How does a binder grip a surface where oily side chains sit among charged groups and exposed backbone? It has to displace water from the first without leaving the others short of partners. That is the problem posed by our target, the methoxymalonate biosynthesis D-alanyl carrier protein from Actinomycetes.

Target sequence: METAGEGRGTAPGEAELPGDTEQEVLRFLQARTRRPWQTDTDLFAKGGLSSLFAMELVVHLEKSFGVSIRGADLRLDNFRTVEAMTALVQRLRASAAGARGE

Starting minibinder, 87 residues: SAEIEDAAFRYRTEFVRKVNRERLRFSSPAEMRRAFERFLEKNASAELRANPEFQRASGAMLQEFIDIYFSPGNRERFLNGGILFSQ

A model of the two together, with the target as the first chain:
């Protein structure tokens, strides 16, 4: 298992690939809601989950993937689908990697 | 509007983070509402704060958090060092 040479690691709080992020979010959703979800399903559609659950998602994403979600990134569209959350995490990890060398 | 709901979501989320980070204690919903209003005065524009749609959306979202904070199980856990919304 070679995780040290890549600098990102494979610890539970660090995403390696978009598919890993997507699967972890799906697993969290299934555990919390007790039902399966499609990656493009609007979680907050009428009759769906409340925006309060979006705060649980914020905490979970930060903890699981080592990202910070603040400011303009705190918008409901970023948590509306598993696809959107995956893209958010990818973008935030790319930005953090670019900023670390400074 | 979507922009207003996003703003309400953003400020409620940041307020909850502040409550967790600073271990802010409230003895009543009214006290928490006052603290949230002071938080908005510091962090949101006067224009946004005066917007009736924002007042309604942020108030509703704060009420959701009030219900969690003052739930007996959650409040006891928080007072004993737990973090709200961390399971």
């Amino acid at each position: 298992m070679e995780t040290a040479g890549e600098g990102r690691g494979t610890a539970p709080g660090e995403a390696e690939l978009p598919g890993d992020t997507e699967q972890e979010v799906l697993r969290f959703l299934q555990a919390r809601t007790r039902r399966p979800w499609q990656t493009d399903t609007d979680l907050f559609a009428k009759g769906g989950l409340s925006s309060l659950f979006a705060m649980e998602l914020v905490v979970h994403l930060e903890k699981s993937f080592g990202v910070s979600i603040r400011g303009a990134d705190l918008r409901l569209d970023n948590f509306r689908t598993v696809e959107a959350m995956t893209a958010l995490v990818q973008r935030l990890r790319a930005s953090a990697a670019g900023a670390r060398g400074e | 509007s979507a922009e207003i709901e996003d703003a309400a979501f953003r400020y409620r989320t940041e307020f909850v983070r502040k409550v967790n980070r600073e271990r802010l204690r409230f003895s009543s919903p009214a006290e928490m509402r006052r603290a949230f209003e002071r938080f908005l005065e510091k962090n949101a524009s006067a224009e946004l704060r005066a917007n009736p749609e924002f007042q309604r959306a942020s108030g509703a979202m704060l009420q959701e958090f009030i219900d969690i904070y003052f739930s007996p199980g959650n409040r006891e856990r928080f007072l004993n060092g737990g973090i709200l919304f961390s399971q």

Every structure and binding effect here is predicted by computation, not measured at the bench. Each design mutates the incumbent, the best binder so far, and is compared with it. Residues are the binder's unless marked as the target's.

Q: May I ask whether R12V, E14Y and R17F, all in helix 1, are bad news for binding?

A: No, they are predicted to be good news, and this design becomes the incumbent. V12 keeps target M55 but loses target S51 and L52. Y14 adds a hydrogen bond to the target's G71 backbone. F17 trades polar bonds with target E62 and I69 for packing against target V58 and V59, and removes a positive charge near target R70. Hydrophobic burial and reduced repulsion may both help, but we cannot credit any one mutation.

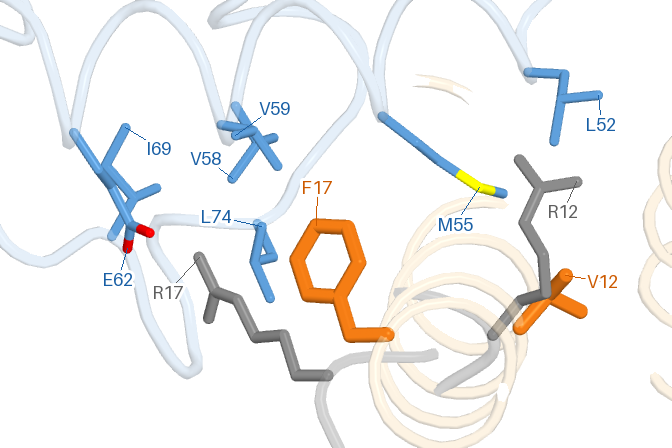
R17F and R12V, with old side chains gray, new ones orange, and target residues including M55, V58 and V59 blue. Throughout, dashed lines are the polar contacts of just the one model drawn; only those that persist from model to model count as bonds in the text.

Q: If F9Y were made, would binding suffer?

A: Yes, severely, the prediction says. F9, in helix 1, nestles among target A54, M55, L74, R75, L76 and F79, whereas tyrosine yields no reliable complex. This largely nonpolar pocket probably cannot accommodate the hydroxyl.

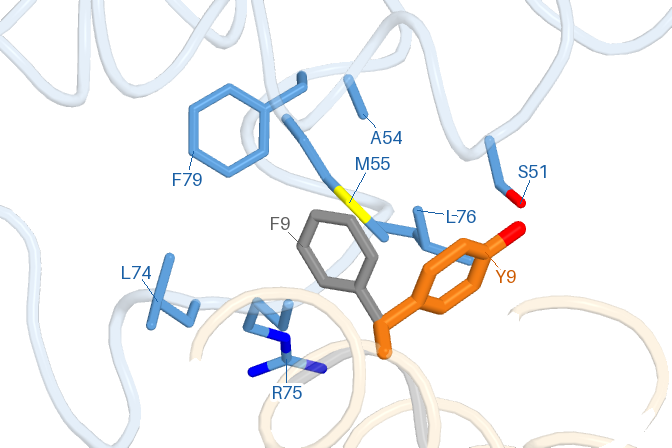
F9Y overlaid on the incumbent's pose, near target A54, M55 and F79.

Q: After E5Y, Y14Q and V16K, does the binder hold on more or less avidly?

A: Far less avidly, by prediction, with no trustworthy placement. In the incumbent these helix 1 residues meet target L76, L74 and M55, respectively. Lysine's charge beside methionine is one suspect.

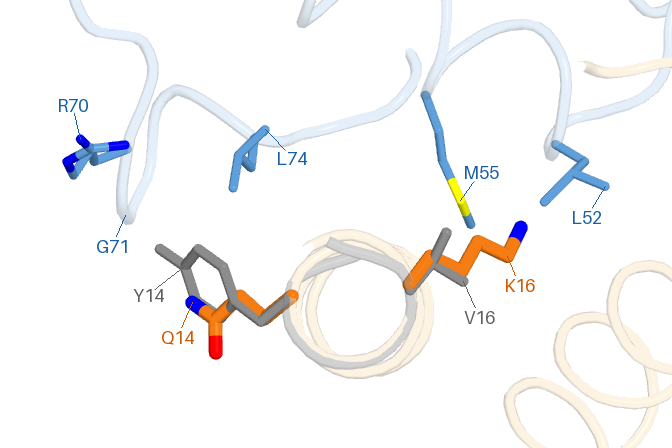
Y14Q and V16K overlaid on the incumbent's pose, near target M55, G71 and L74.

Q: If we introduce V12I, T13E and F65D, should we expect improvement?

A: No, expect a steep decline, with no convincing bound structure. V12 and T13 rest against target M55, while F65 in helix 4 grazes target L52. New acids plausibly suit this oily patch poorly.

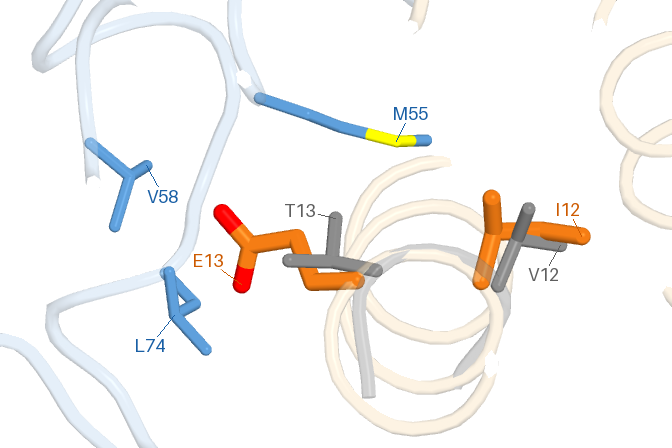
T13E and V12I overlaid on the incumbent's pose, near target M55, V58 and L74.

Q: Are F9H, F17I and L84I bad news for binding?

A: Yes, very bad news in the model, which cannot place the binder with confidence. F17 ordinarily covers target V58 and V59, and loop residue L84 meets target M55. Polar histidine in the F9 pocket may be responsible, though its effect is not isolated.

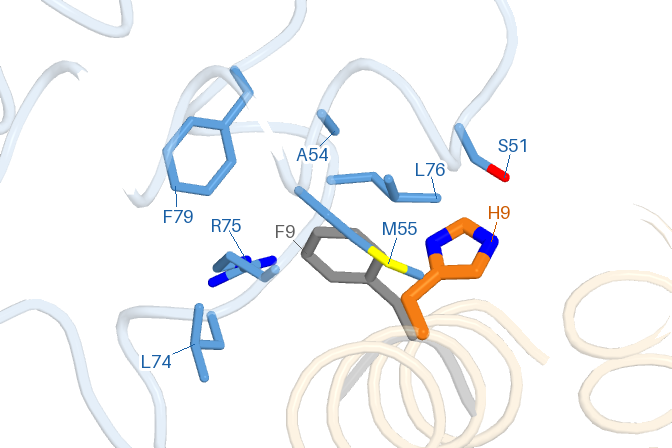
F9H overlaid on the incumbent's pose, near target M55, L76 and F79.

Q: Would binding suffer with V16I?

A: Yes, predicted binding suffers. Either side chain touches target M55, but E5 loses its contact with target L76. Perhaps the extra bulk nudges helix 1.

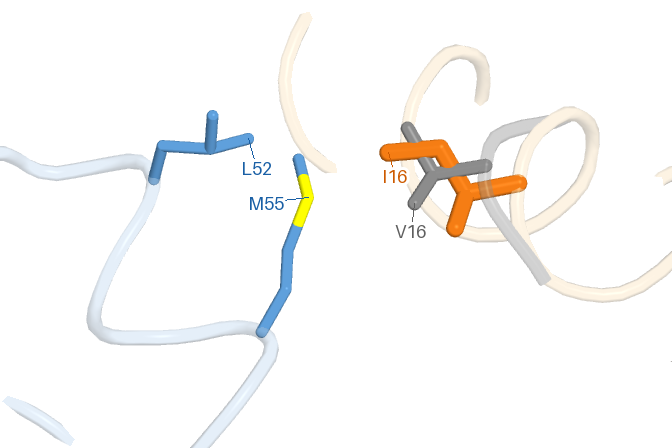
V16I beside target L52 and M55.

Q: After F9I and Q87R, is binding more or less avid?

A: Much less avid, the computation suggests, and no dependable arrangement emerges. Terminal Q87 only brushes target R32, so the likelier cause is replacing F9's flat ring with a shorter, branched side chain.

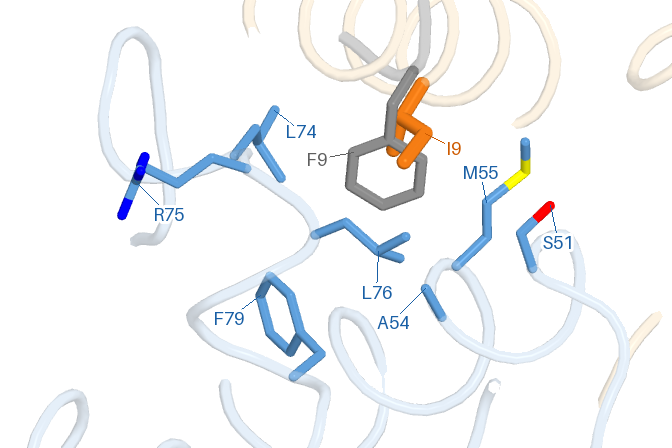
F9I with target A54, M55, L76 and F79.

Q: Should we expect R10V and F85Y to improve the binder?

A: No, expect a decline. In helix 1, V10 keeps target L74 but loses arginine's hydrogen bond to the target's G71 backbone. Loop residue F85 lies against target M55 and E56, whereas Y85 finds no lasting partner. F9 also loses target F79. Any of these losses could contribute.

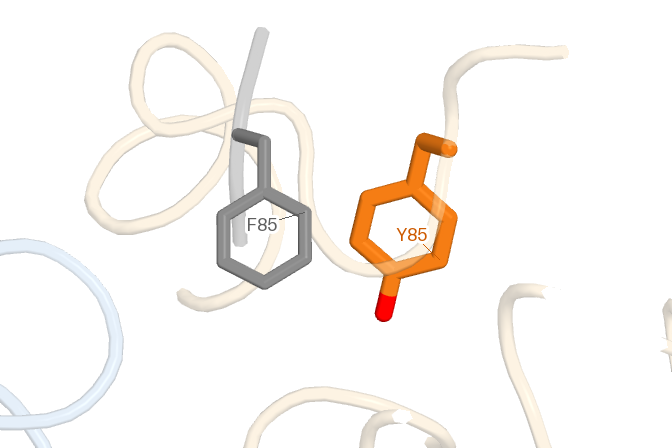
F85Y, with the old binder superimposed on the new pose.

Q: If you don't mind my asking, is F65Y bad news?

A: No, neither good nor bad by prediction, so the incumbent stays. Both rings merely skim target L52, which presumably leaves room for a hydroxyl.

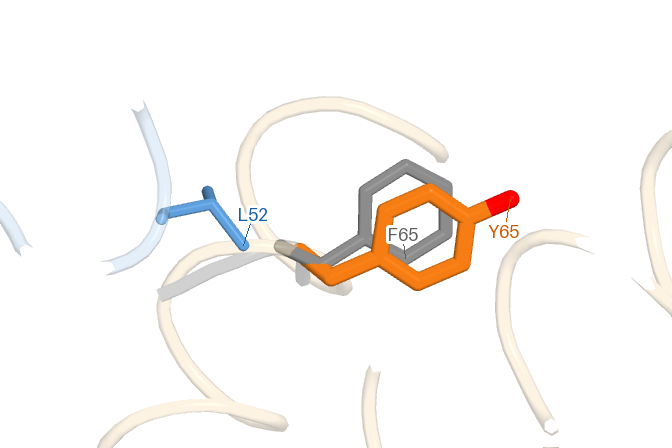
F65Y beside target L52.

Q: If A35S and F85D were made, would binding suffer?

A: Yes, modelled binding suffers. Position 35, in helix 2, has no steady target partner either way. D85 abandons target M55 and E56 and only grazes target R32. Although F65 settles against target L52, and E64 shifts its hydrogen bond from target S50 to that leucine's backbone, losing the ring probably costs more.

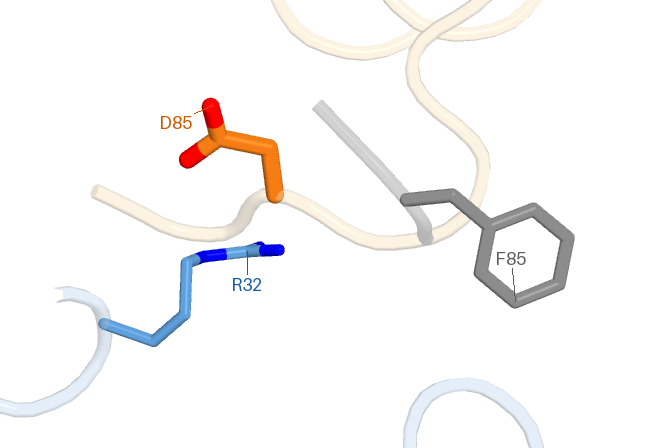
F85D near target R32, with the old binder superimposed on the new pose.

Q: After E5W, R10W and T13F, does the binder bind more or less avidly?

A: Far less avidly, we predict, with no credible complex. The original residues touch target L76, G71, L74 and M55, and large rings at these positions may keep helix 1 from seating.

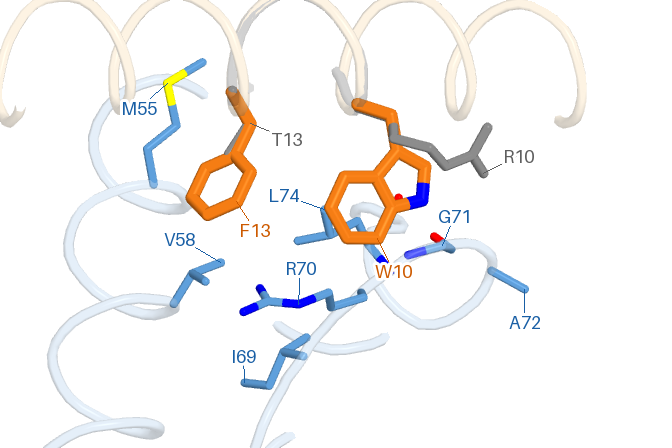
T13F and R10W overlaid on the incumbent's pose, near target M55, G71 and L74.

Q: If we introduce D6N and Y14Q, should the binder improve?

A: Yes, improvement is expected, and both mutations carry forward. In helix 1, N6 gives up aspartate's salt bridge with target R75, keeps the hydrogen bond to the target's L76 backbone, and adds bonds to target D77's backbone and side chain. A neutral amide plausibly suits that acidic neighbour better. Q14 retains target L74 but loses the bond to target G71. Meanwhile, E5 forms a salt bridge with target R80, and M61 meets target S51. Neither mutation is tested alone.

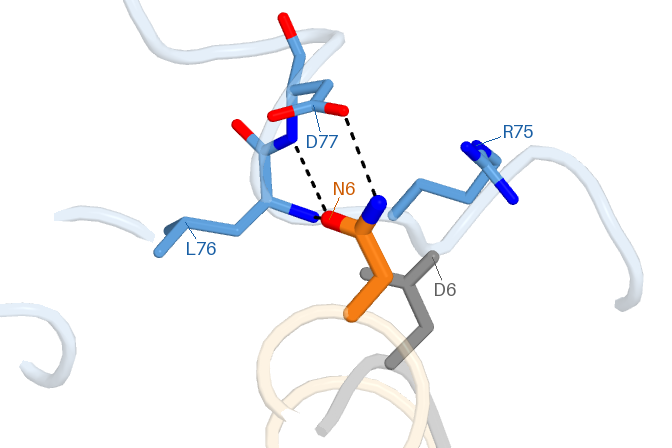
D6N with target R75, L76 and D77.

Q: Might E3D, M61S and S86Q be bad news?

A: Yes, the prediction is bad news. Shorter D3, in helix 1, loses the salt bridge to target R75. In helix 4, S61 hydrogen-bonds to target S51 instead of packing against it. Loop position 86 exchanges a glancing touch on target R32 for a hydrogen bond to target K63. The new bonds apparently do not repay the losses.

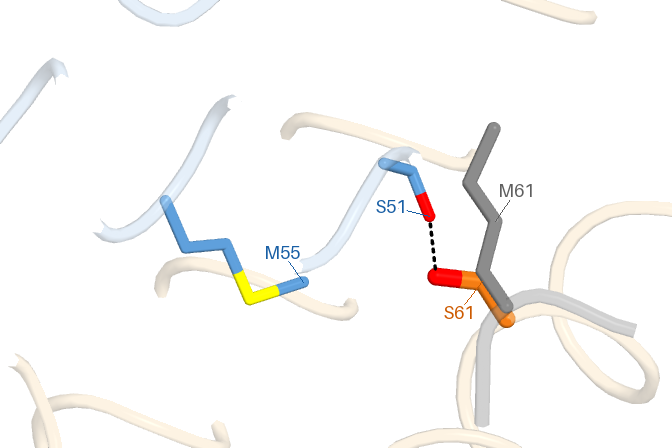
M61S with target S51 and M55.

Q: Would I83V make binding suffer?

A: No, predicted binding holds steady, and we keep the incumbent. Loop residue I83 scarcely reaches target V59, so valine, which makes no steady contact, probably gives up little.

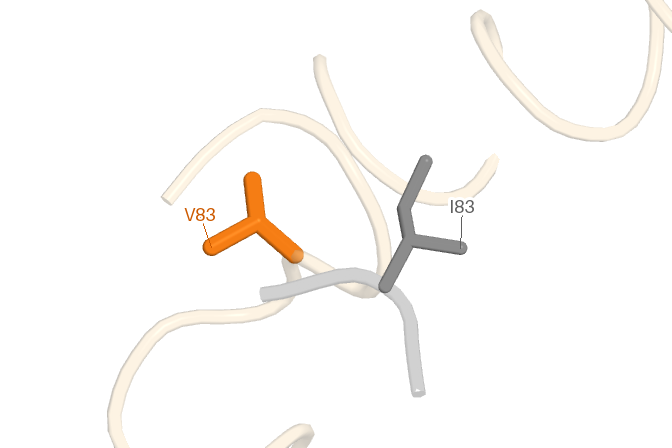
I83V, with the old binder superimposed on the new pose.

Q: After F9Y in this incumbent, is binding more or less avid?

A: Again far less avid in the model, with no reliable placement. The new bonds around N6 apparently cannot offset a hydroxyl in the F9 pocket.

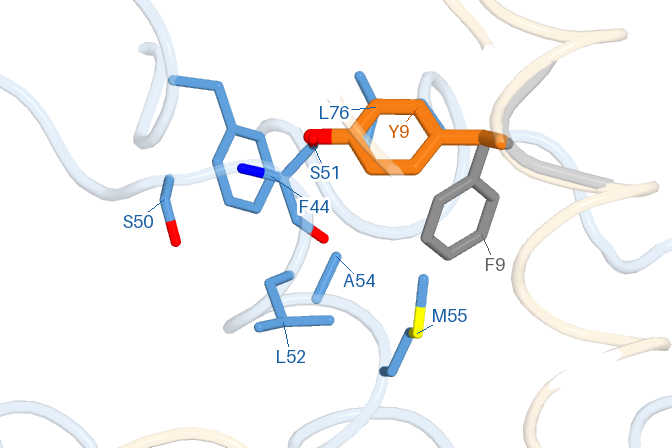
F9Y overlaid on the incumbent's pose, near target A54, M55 and L76.

Q: Should we expect improvement from N6F, F9M and V12I?

A: No, expect a large decline, with the bound geometry uncertain. Phenylalanine lacks the amide that N6 offers target D77, methionine replaces the pocket's ring, and isoleucine adds bulk near target M55. We cannot apportion the blame.

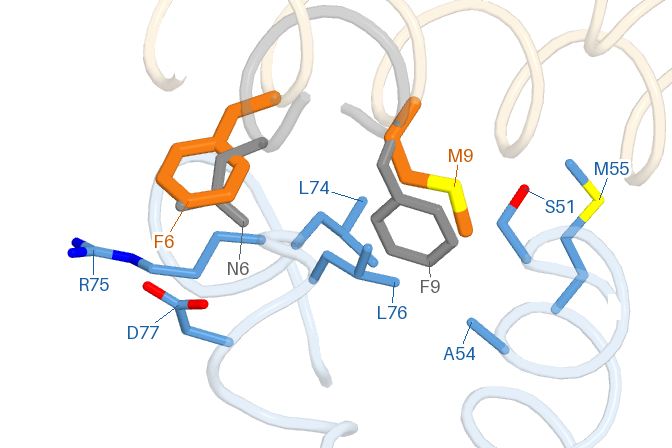
F9M and N6F with target M55, R75, L76 and D77.

Q: May I ask whether I68F, in helix 4, is bad news?

A: No, it is predicted good news, and gives us a new incumbent. I68 packs against target L52 while F68 hardly touches it, so the local contact does not explain the gain. The benefit may be indirect: E64 gains a hydrogen bond to the target's S51 backbone, and I83 settles onto target M55 and V59.

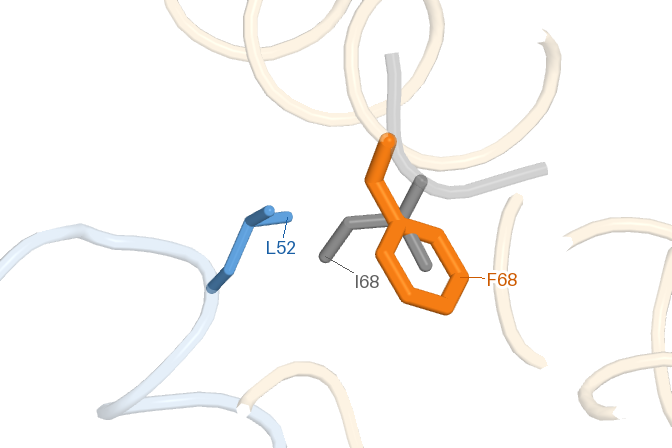
I68F beside target L52.

Q: If N6L, V12W and F85N were made, would binding suffer?

A: Yes, greatly, according to the computation, which finds no convincing complex. Leucine cannot supply N6's side-chain hydrogen bonds, tryptophan may crowd target M55, and asparagine removes the ring covering target L52, M55 and E56. Each could contribute.

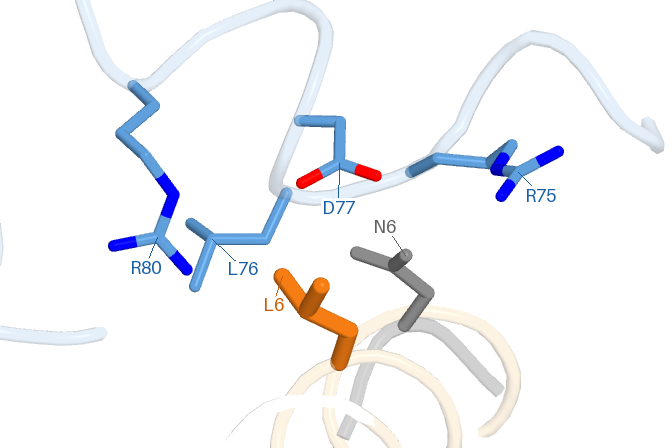
N6L with target R75, L76, D77 and R80.

The best design overall carries D6N, R12V, E14Q, R17F and I68F, and is predicted to bind far better than the start, with a confidently modelled interface.

Final sequence: SAEIENAAFRYVTQFVFKVNRERLRFSSPAEMRRAFERFLEKNASAELRANPEFQRASGAMLQEFIDFYFSPGNRERFLNGGILFSQ

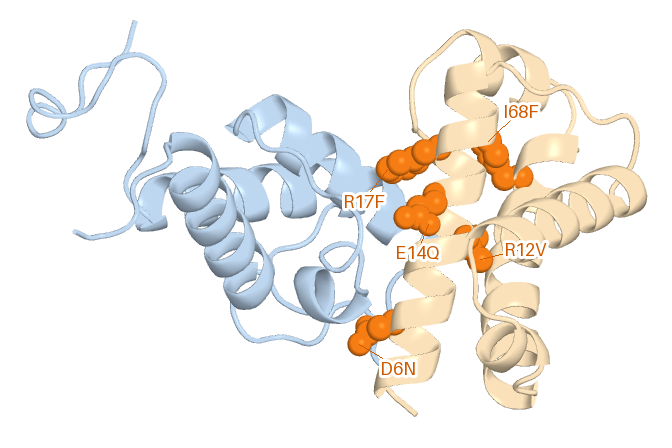
The final complex, with the target pale blue, the binder pale orange, and side chains that differ from the start as orange spheres.

What, then, does this target want? The predictions favor phenylalanine at binder position 9, in the pocket lined by target A54, M55, L74, L76 and F79; every design replacing it fares far worse. They favor compact V12, T13 and V16 around target M55, with hydrophobic F17 over target V58 and V59 and F85 over target L52 and M55. F68 seems to help indirectly.

At the rim, the favored design offers matched polar partners: an amide at position 6 for target L76 and D77, glutamates at 3 and 5 for target R75 and R80, and E64 for target S51. The predictions argue against tyrosine at 9 and isoleucine at 16. Less certainly, since those mutations come in groups, they also discourage charges or large rings on helix 1 beside target M55, and polar replacements for F85.